Designing a nanobody against a DsbA family protein

The target was a putative DsbA family dithiol-disulfide isomerase from Betaproteobacteria, possibly one domain of it: MVTNLKIDVVSDIACPWCAVGIGNLMQAIDALGIREKINLEFQPFELNPSMPVGGQDAIEHLTQKYGMDEAQVKANQANIRARAKTAGYDFHPEGRKRVYNTFNCHRLLYWALLEKGSGAQHQLKHQLLKAYFEDASDMDEINTLLNAVDRAGLDRVAAREIIQSNQYVDEVKALEREYTQAGISAVPAVIFNNQSLISGAQSVESYQNAIEKILSDSAHSS

The starting binder was a nanobody of 122 residues: QVQLVETGGGLVQAGGSLRLSCAASGNISGSFYMGWYRQAPGKQRELVAAIIIDDETKYADSVQGRFTISRDNAKNAVYLQMNSLTPEDTAVYFCNALFDGGESEPRVQNYWGQGTQVTVSS

Here is the predicted structure of the unmutated complex.
Amino acid sequence: MVTNLKIDVVSDIACPWCAVGIGNLMQAIDALGIREKINLEFQPFELNPSMPVGGQDAIEHLTQKYGMDEAQVKANQANIRARAKTAGYDFHPEGRKRVYNTFNCHRLLYWALLEKGSGAQHQLKHQLLKAYFEDASDMDEINTLLNAVDRAGLDRVAAREIIQSNQYVDEVKALEREYTQAGISAVPAVIFNNQSLISGAQSVESYQNAIEKILSDSAHSS
Amino acid sequence: QVQLVETGGGLVQAGGSLRLSCAASGNISGSFYMGWYRQAPGKQRELVAAIIIDDETKYADSVQGRFTISRDNAKNAVYLQMNSLTPEDTAVYFCNALFDGGESEPRVQNYWGQGTQVTVSS
């Protein structure tokens, strides 16, 4: 009676709600005692695909993108930080200084999945989120990415070669197009068994209920 | 959704006091930002006072020590106590509230009231 559940988490490193959603999803999986039944993979999405080298000031970016003033942006960041803490991420109290391009992060995540599997990919995703949101690091700096690779237990030398080459550029772009064409326009997006989509960061309880329903529906359909 | 309605404006002499109230049609306990803004004729709307997460308050320099923002979740209301008023405080005062309406990047629910006139005569 073991049923494997395939989970694809479409997300971006620049997305603080992705950190919240991922943390809550993993807590839900653990609460249900089904970690060994899960095949979870991270899929690429870029919130800011046109972000130039050097990035953009975070307050400027958020005020321009969302039509909020600086006080509203800072209050929203504090709200998200509180939510992220319960999800297992201790965001930097001063917040991020800049928003960066995330394409190289997705190339590394693709590589980690291909070469070492979903567990290694998850560790790298976790370390990249920590580097950006907890450490407020410069994600355009290659050593920031290589340090995250090291912390995930992956090969720093191989990662440098990937970043300095065109490896996985076409593969990541193709995946980004696939999810955009499938109608994914906001992250995080959690896809169960290639069929059921849950958009946005859900509570632990909401993820638990969704997983239970999917497992129940699968049992009835068989 | 939430509707915000300001009351308590009016005409007051310099040195006087007013208390503005912002009544919400829905539960404000989930709001992570509530603010009072004002707009004088010919000027841009400016933040006057805000109450944010953990009930921390912030004030514009021009009103520090004279104005106090507070919230009453049981009454679904936000207040602005305005003391030692001067003619420079004459403006339309607007209530603002932000709710966490999105689980994705980003859908903040941003509500504004219609405004209440405060006129301070010399």

The site combined a helical face of the target, carrying Q72, A75, N76, N79 and R83, with the surface around W17 and Y66 and loops containing L47, V187 and A201. Residues are numbered sequentially along each chain, without an antibody numbering scheme. Every structure and binding effect described here is a prediction from computation, and none was measured.

At the start, the binder's CDR1 residues F32 and Y33, CDR2 residue I53 and CDR3 residues N96 and L98 lay against the helical face, while framework Y37 hydrogen-bonded to target D69. CDR3 continued past target W17 and R83 toward the loops. Each design was made from the best so far, the incumbent, and compared with it. Substitutions always refer to the binder.

The first design, L98Y in CDR3, brought a large predicted loss. Leucine had packed against target Q72, whereas with tyrosine the binder could not be placed reliably on the target. The larger, rigid ring may have been too much for the space beside the helix.

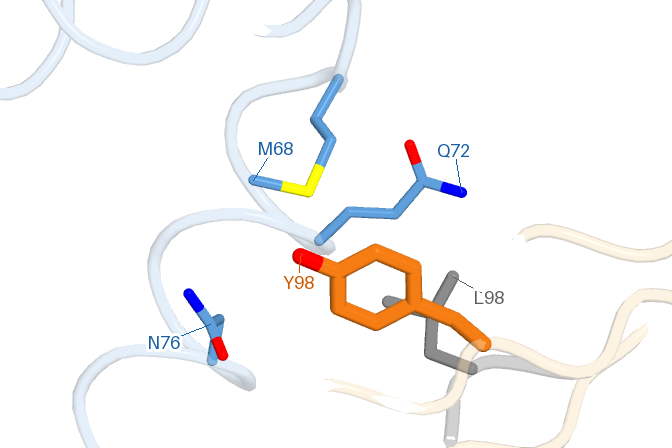
L98Y near target M68, Q72 and N76, with the old side chain gray, the new one orange and target residues blue. Here and below, any dashes link polar atoms that lie close in one sampled model; the text follows the consensus of the predictions, so the two can differ.

N96L, also in CDR3, scored far below the incumbent. Asparagine had hydrogen-bonded to target Q72, and the variant had no dependable binding pose. Leucine is similar in size but has no polar group, which suggested that pairing with the glutamine's amide mattered here.

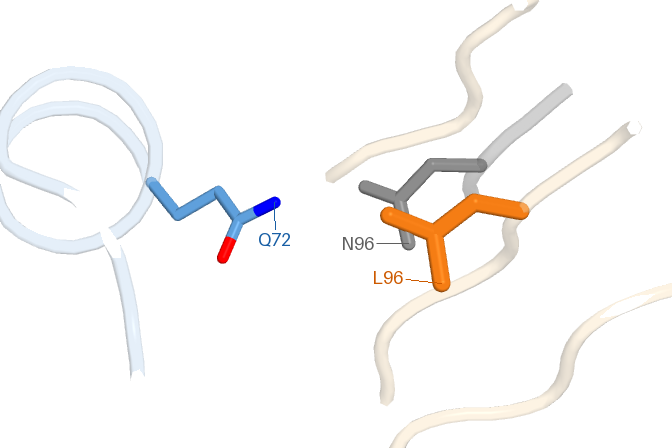
N96L beside target Q72.

With N110E, late in CDR3, the design was expected to be a weaker binder. Asparagine had only grazed target Q72, and glutamate formed a hydrogen bond to it, so the contacts did not explain the loss. One possibility is that the bond failed to repay the cost of drawing a charged group out of water.

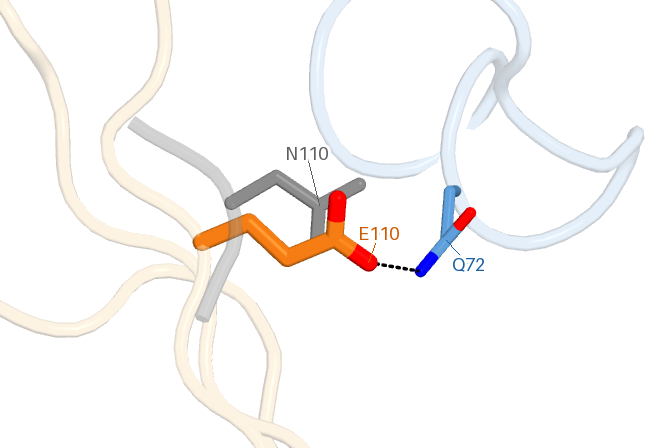
N110E and target Q72.

The next design combined F32N, I53L, L98F and D100R across all three CDRs, for a large predicted loss. F32 had packed on target A75, N76 and N79, I53 on A78, and L98 on Q72. D100 had rested on target W17 and formed a salt bridge with R83. No convincing complex remained. Placing arginine near R83 and removing the ring at position 32 were both plausible liabilities, but no single substitution could be blamed.

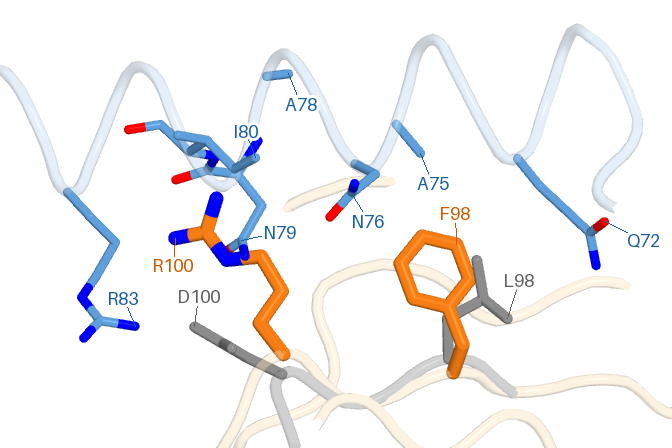
D100R and L98F among target Q72, N76, N79 and R83.

F32G alone, in CDR1, also scored far below the incumbent. The phenyl ring had covered target A75, N76 and N79, and without it the binder's placement became uncertain. A small alanine on a helix leaves room for a large partner to lie close. Glycine offered nothing to fill that room and may also have loosened the loop.

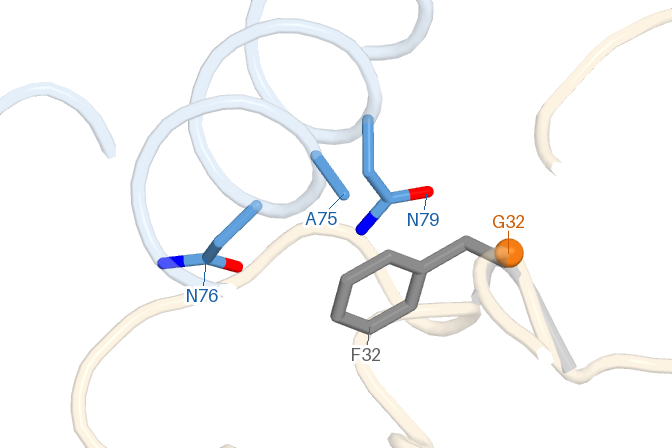
F32G opposite target A75, N76 and N79.

Pairing G102F with R107P in CDR3 gave a predicted gain, and this design became the incumbent. Neither original residue had kept a steady contact. Now F102 packed on target W17, R83 and A201 through S203, while P107 lay against Y66. The pose shifted: binder E103 gained hydrogen bonds to target S206 and the backbone of S203, and binder E105 lost its packing on P16 and L47 and its backbone bond to V187. Both new rings suited aromatic neighbors, and proline may have stiffened the loop, but this comparison could not divide the credit.

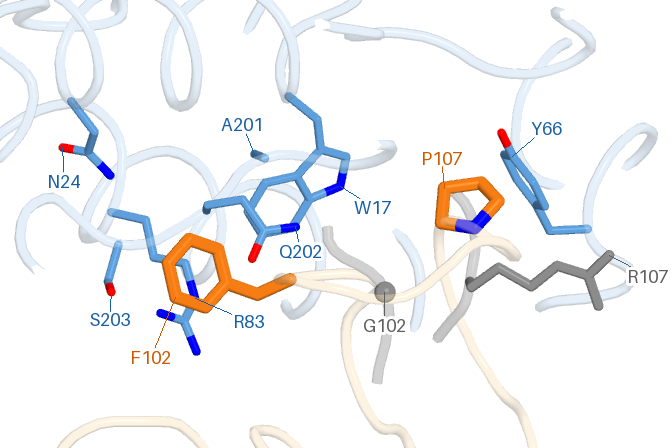
G102F and R107P with target W17, Y66, R83 and A201 through S203.

D100F in CDR3 was expected to be a much weaker binder. In the incumbent, aspartate packed on target W17, hydrogen-bonded to N79 and paired with R83. Phenylalanine left no reliable pose. Although a ring might seem a good partner for tryptophan, this spot probably called for a compact side chain able to satisfy polar neighbors.

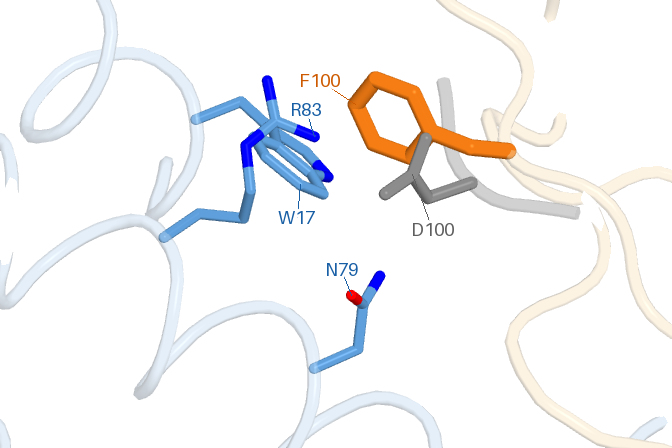
D100F among target W17, N79 and R83.

E103Y, in the middle of CDR3, scored above the incumbent and replaced it. Glutamate had engaged target A201, Q202, S203 and S206. In another shift of pose, tyrosine packed on A186, S199 and G200 and hydrogen-bonded to S199, while its backbone bonded to W17. Binder F102 traded its packing on R83, A201 and Q202 for a backbone bond with A201, and binder S104 settled against C15 and L47. These small loop residues of the target plausibly welcomed a broad, polar-tipped side chain, though the rearrangement may have contributed as much.

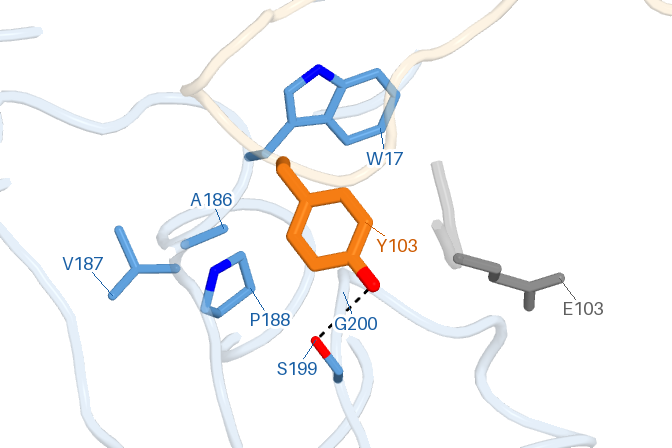
E103Y near target W17, A186, S199 and G200.

D100N together with N110K, both in CDR3, produced a large predicted loss. D100 had held target W17, N79 and R83, whereas N110 had scarcely reached Q72. The pair removed a negative charge and added a positive one, and the binder no longer had a credible position. With no new contacts to inspect, the cause could have been either substitution or their combination in this loop.

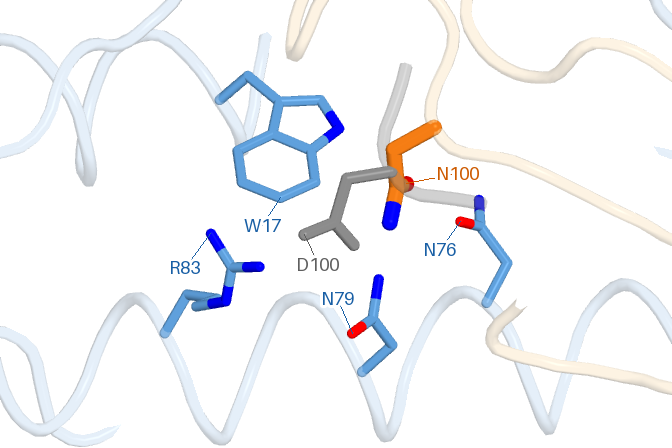
D100N with target W17, N76, N79 and R83.

L98D scored far below the incumbent. Leucine's packing on target Q72 gave way to a complex too uncertain to interpret. Burying a short, charged group there was probably costly. Taken with L98Y, the result suggested that this CDR3 position needed a nonpolar side chain of moderate size.

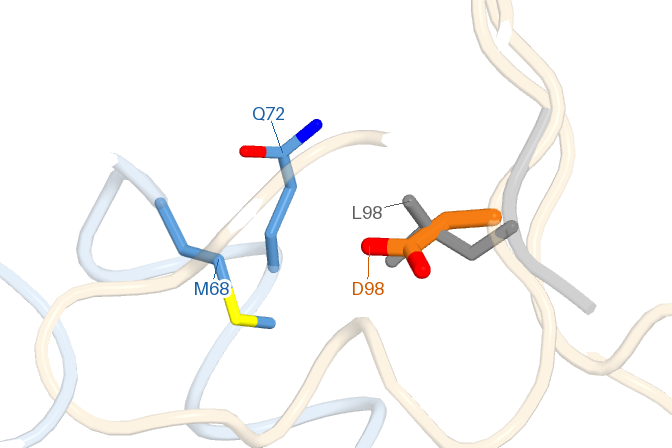
L98D near target M68 and Q72.

A design carrying Y33F and M34L in CDR1 with P106D and N110K in CDR3 was expected to be a stronger binder, and all four substitutions were carried forward. F33 kept tyrosine's packing on target Q72 and A75, and position 34 made no steady contact before or after. Where proline had packed on target Y66, D106 lay against W17, N76 and I80 and hydrogen-bonded to W17 and N76. K110 reached the backbone of target Y66 and G67.

Elsewhere, binder Y37 gained a hydrogen bond to Q72, and binder E105 gained bonds to N48 and H61. Binder Y103 lost its bond to S199, and binder S104 lost its contact with C15 and its backbone bond to Y66. The chemistry was reasonable, since aspartate accepts hydrogen bonds from indole and amide groups and lysine donates them to backbone carbonyls. Still, no substitution was isolated as the source of the gain.

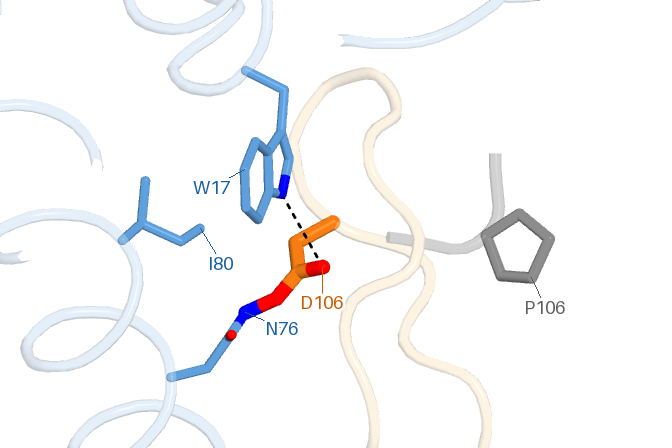
P106D among target W17, N76 and I80.

P107R restored the original CDR3 arginine and scored level with the incumbent, which stayed. Proline had packed on target Y66, while arginine merely brushed S185 and A186. Binder D106 took up packing on Y66 and binder F102 on R83, perhaps offsetting losses such as binder E105's bond to Y66. Proline thus seemed dispensable in this setting, hinting that G102F had mattered more in the earlier pair.

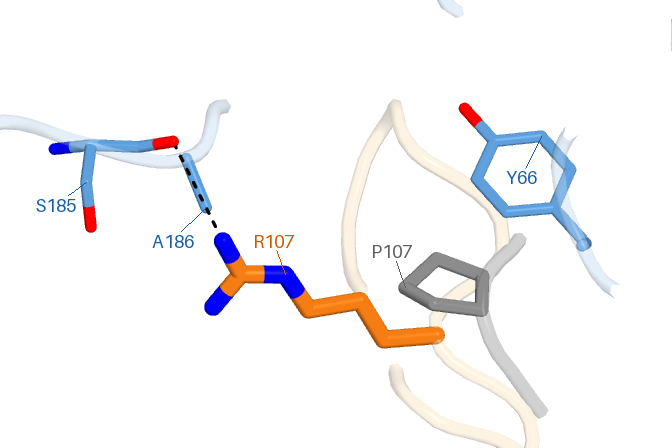
P107R with target Y66, S185 and A186.

Combining N96T and S104L in CDR3 led to a predicted loss. Threonine did not keep asparagine's hydrogen bond to target Q72. Leucine preserved serine's packing on L47 and backbone bond with V187, and added packing on A186. Binder F33 also gained contact with A71, while binder D106 lost packing on N76. The missing bond to Q72 was the likelier cause, given N96L, but leucine was not tested separately.

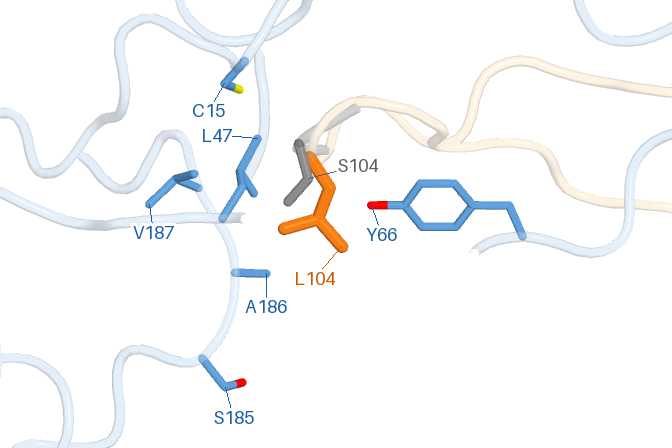
S104L near target L47, A186 and V187.

Y103R left predicted binding essentially unchanged, so tyrosine was retained. Arginine packed on target A186 and G200 as tyrosine had, although it no longer touched S199. Its long chain and flat, polar tip could apparently cover much the same surface, so an aromatic ring did not seem necessary.

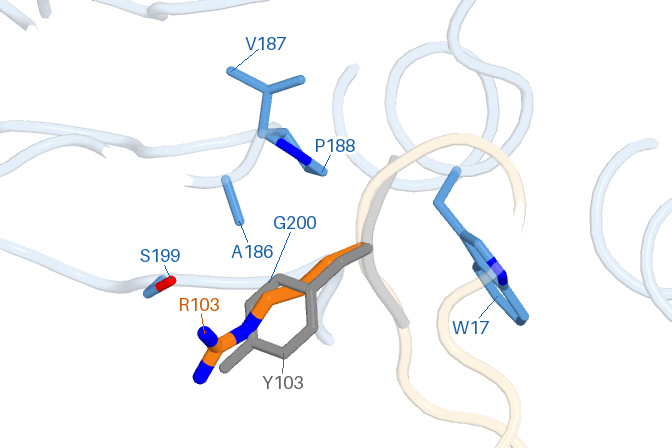
Y103R beside target A186, S199 and G200.

D100N, this time alone, gave a predicted gain and became the incumbent. Asparagine gave up the salt bridge with target R83, kept the packing on W17 and the hydrogen bond to N79, and added a bond to N76. Binder S104 also gained a bond to the backbone of V187. An amide can both donate and accept hydrogen bonds, and removing the charge may have eased repulsion from binder D106, which now contacted W17 and N76 too. D100N and N110K had scored far lower together before positions 33, 34 and 106 changed, so their effect depended on the surrounding sequence.

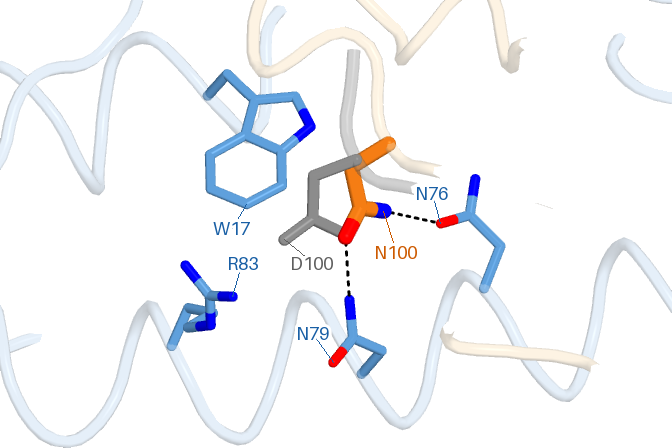
D100N beside target W17, N76, N79 and R83.

Y103F scored below the incumbent. Tyrosine had packed on target A186, whereas phenylalanine lay against W17, R83 and A201. Binder S104 lost its added bond to V187, and binder D106 lost its hold on N76. Since tyrosine and arginine had performed alike, a polar tip may have helped keep this side chain by A186, although the incumbent showed no hydrogen bond from that hydroxyl.

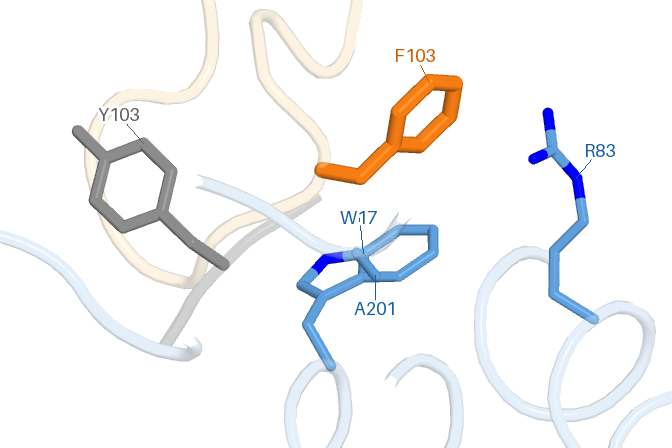
Y103F with target W17, R83 and A201.

F33T in CDR1 was expected to be a far weaker binder. Phenylalanine had packed on target Q72 and A75, and threonine yielded no trustworthy pose. Both tyrosine and phenylalanine had supported this contact, so the short, branched side chain probably covered too little of the helix.

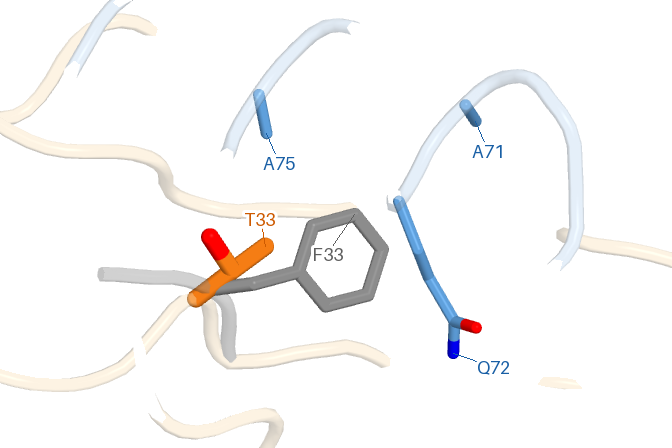
F33T facing target A71, Q72 and A75.

The best design overall was the one reached by adding D100N alone. It carried Y33F, M34L, D100N, G102F, E103Y, P106D, R107P and N110K, had a confidently modeled interface, and was expected to be a much stronger binder than the start.

Its sequence was: QVQLVETGGGLVQAGGSLRLSCAASGNISGSFFLGWYRQAPGKQRELVAAIIIDDETKYADSVQGRFTISRDNAKNAVYLQMNSLTPEDTAVYFCNALFNGFYSEDPVQKYWGQGTQVTVSS

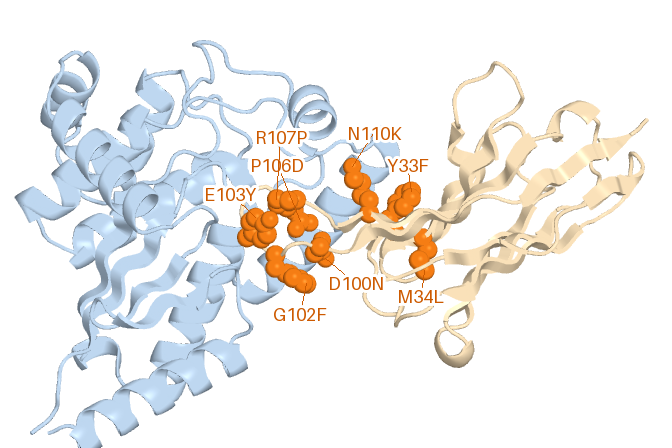
The final complex, with the target pale blue, the binder pale orange and side chains that differ from the start shown as orange spheres.

For this target, the predictions favor firm coverage of the helix from Q72 to N79. On the binder, that means aromatic rings at positions 32 and 33, leucine at 98 and asparagine at 96 to pair with target Q72. They argue against small residues at 32 or 33, an aromatic or acidic residue at 98, and losing the amide at 96.

Around target W17, N76 and N79, the predictions favor a compact polar residue at binder position 100, with asparagine preferred in the loop that also carried D106, and they disfavor a bulky ring there. F102 on W17, D106 on W17 and N76, and K110 on the backbone of Y66 and G67 belong to the favored arrangement, though each arrived with other substitutions. Binder S104 and E105 complete it, through the backbone of V187 and the polar groups of N48, H61, K65 and Y66. Position 103 appears to suit a long side chain with a polar, nonacidic tip, such as tyrosine or arginine, while 107 tolerates proline or arginine. Phenylalanine at 103 and glutamate at 110 are predicted to weaken binding, even though each made new contacts.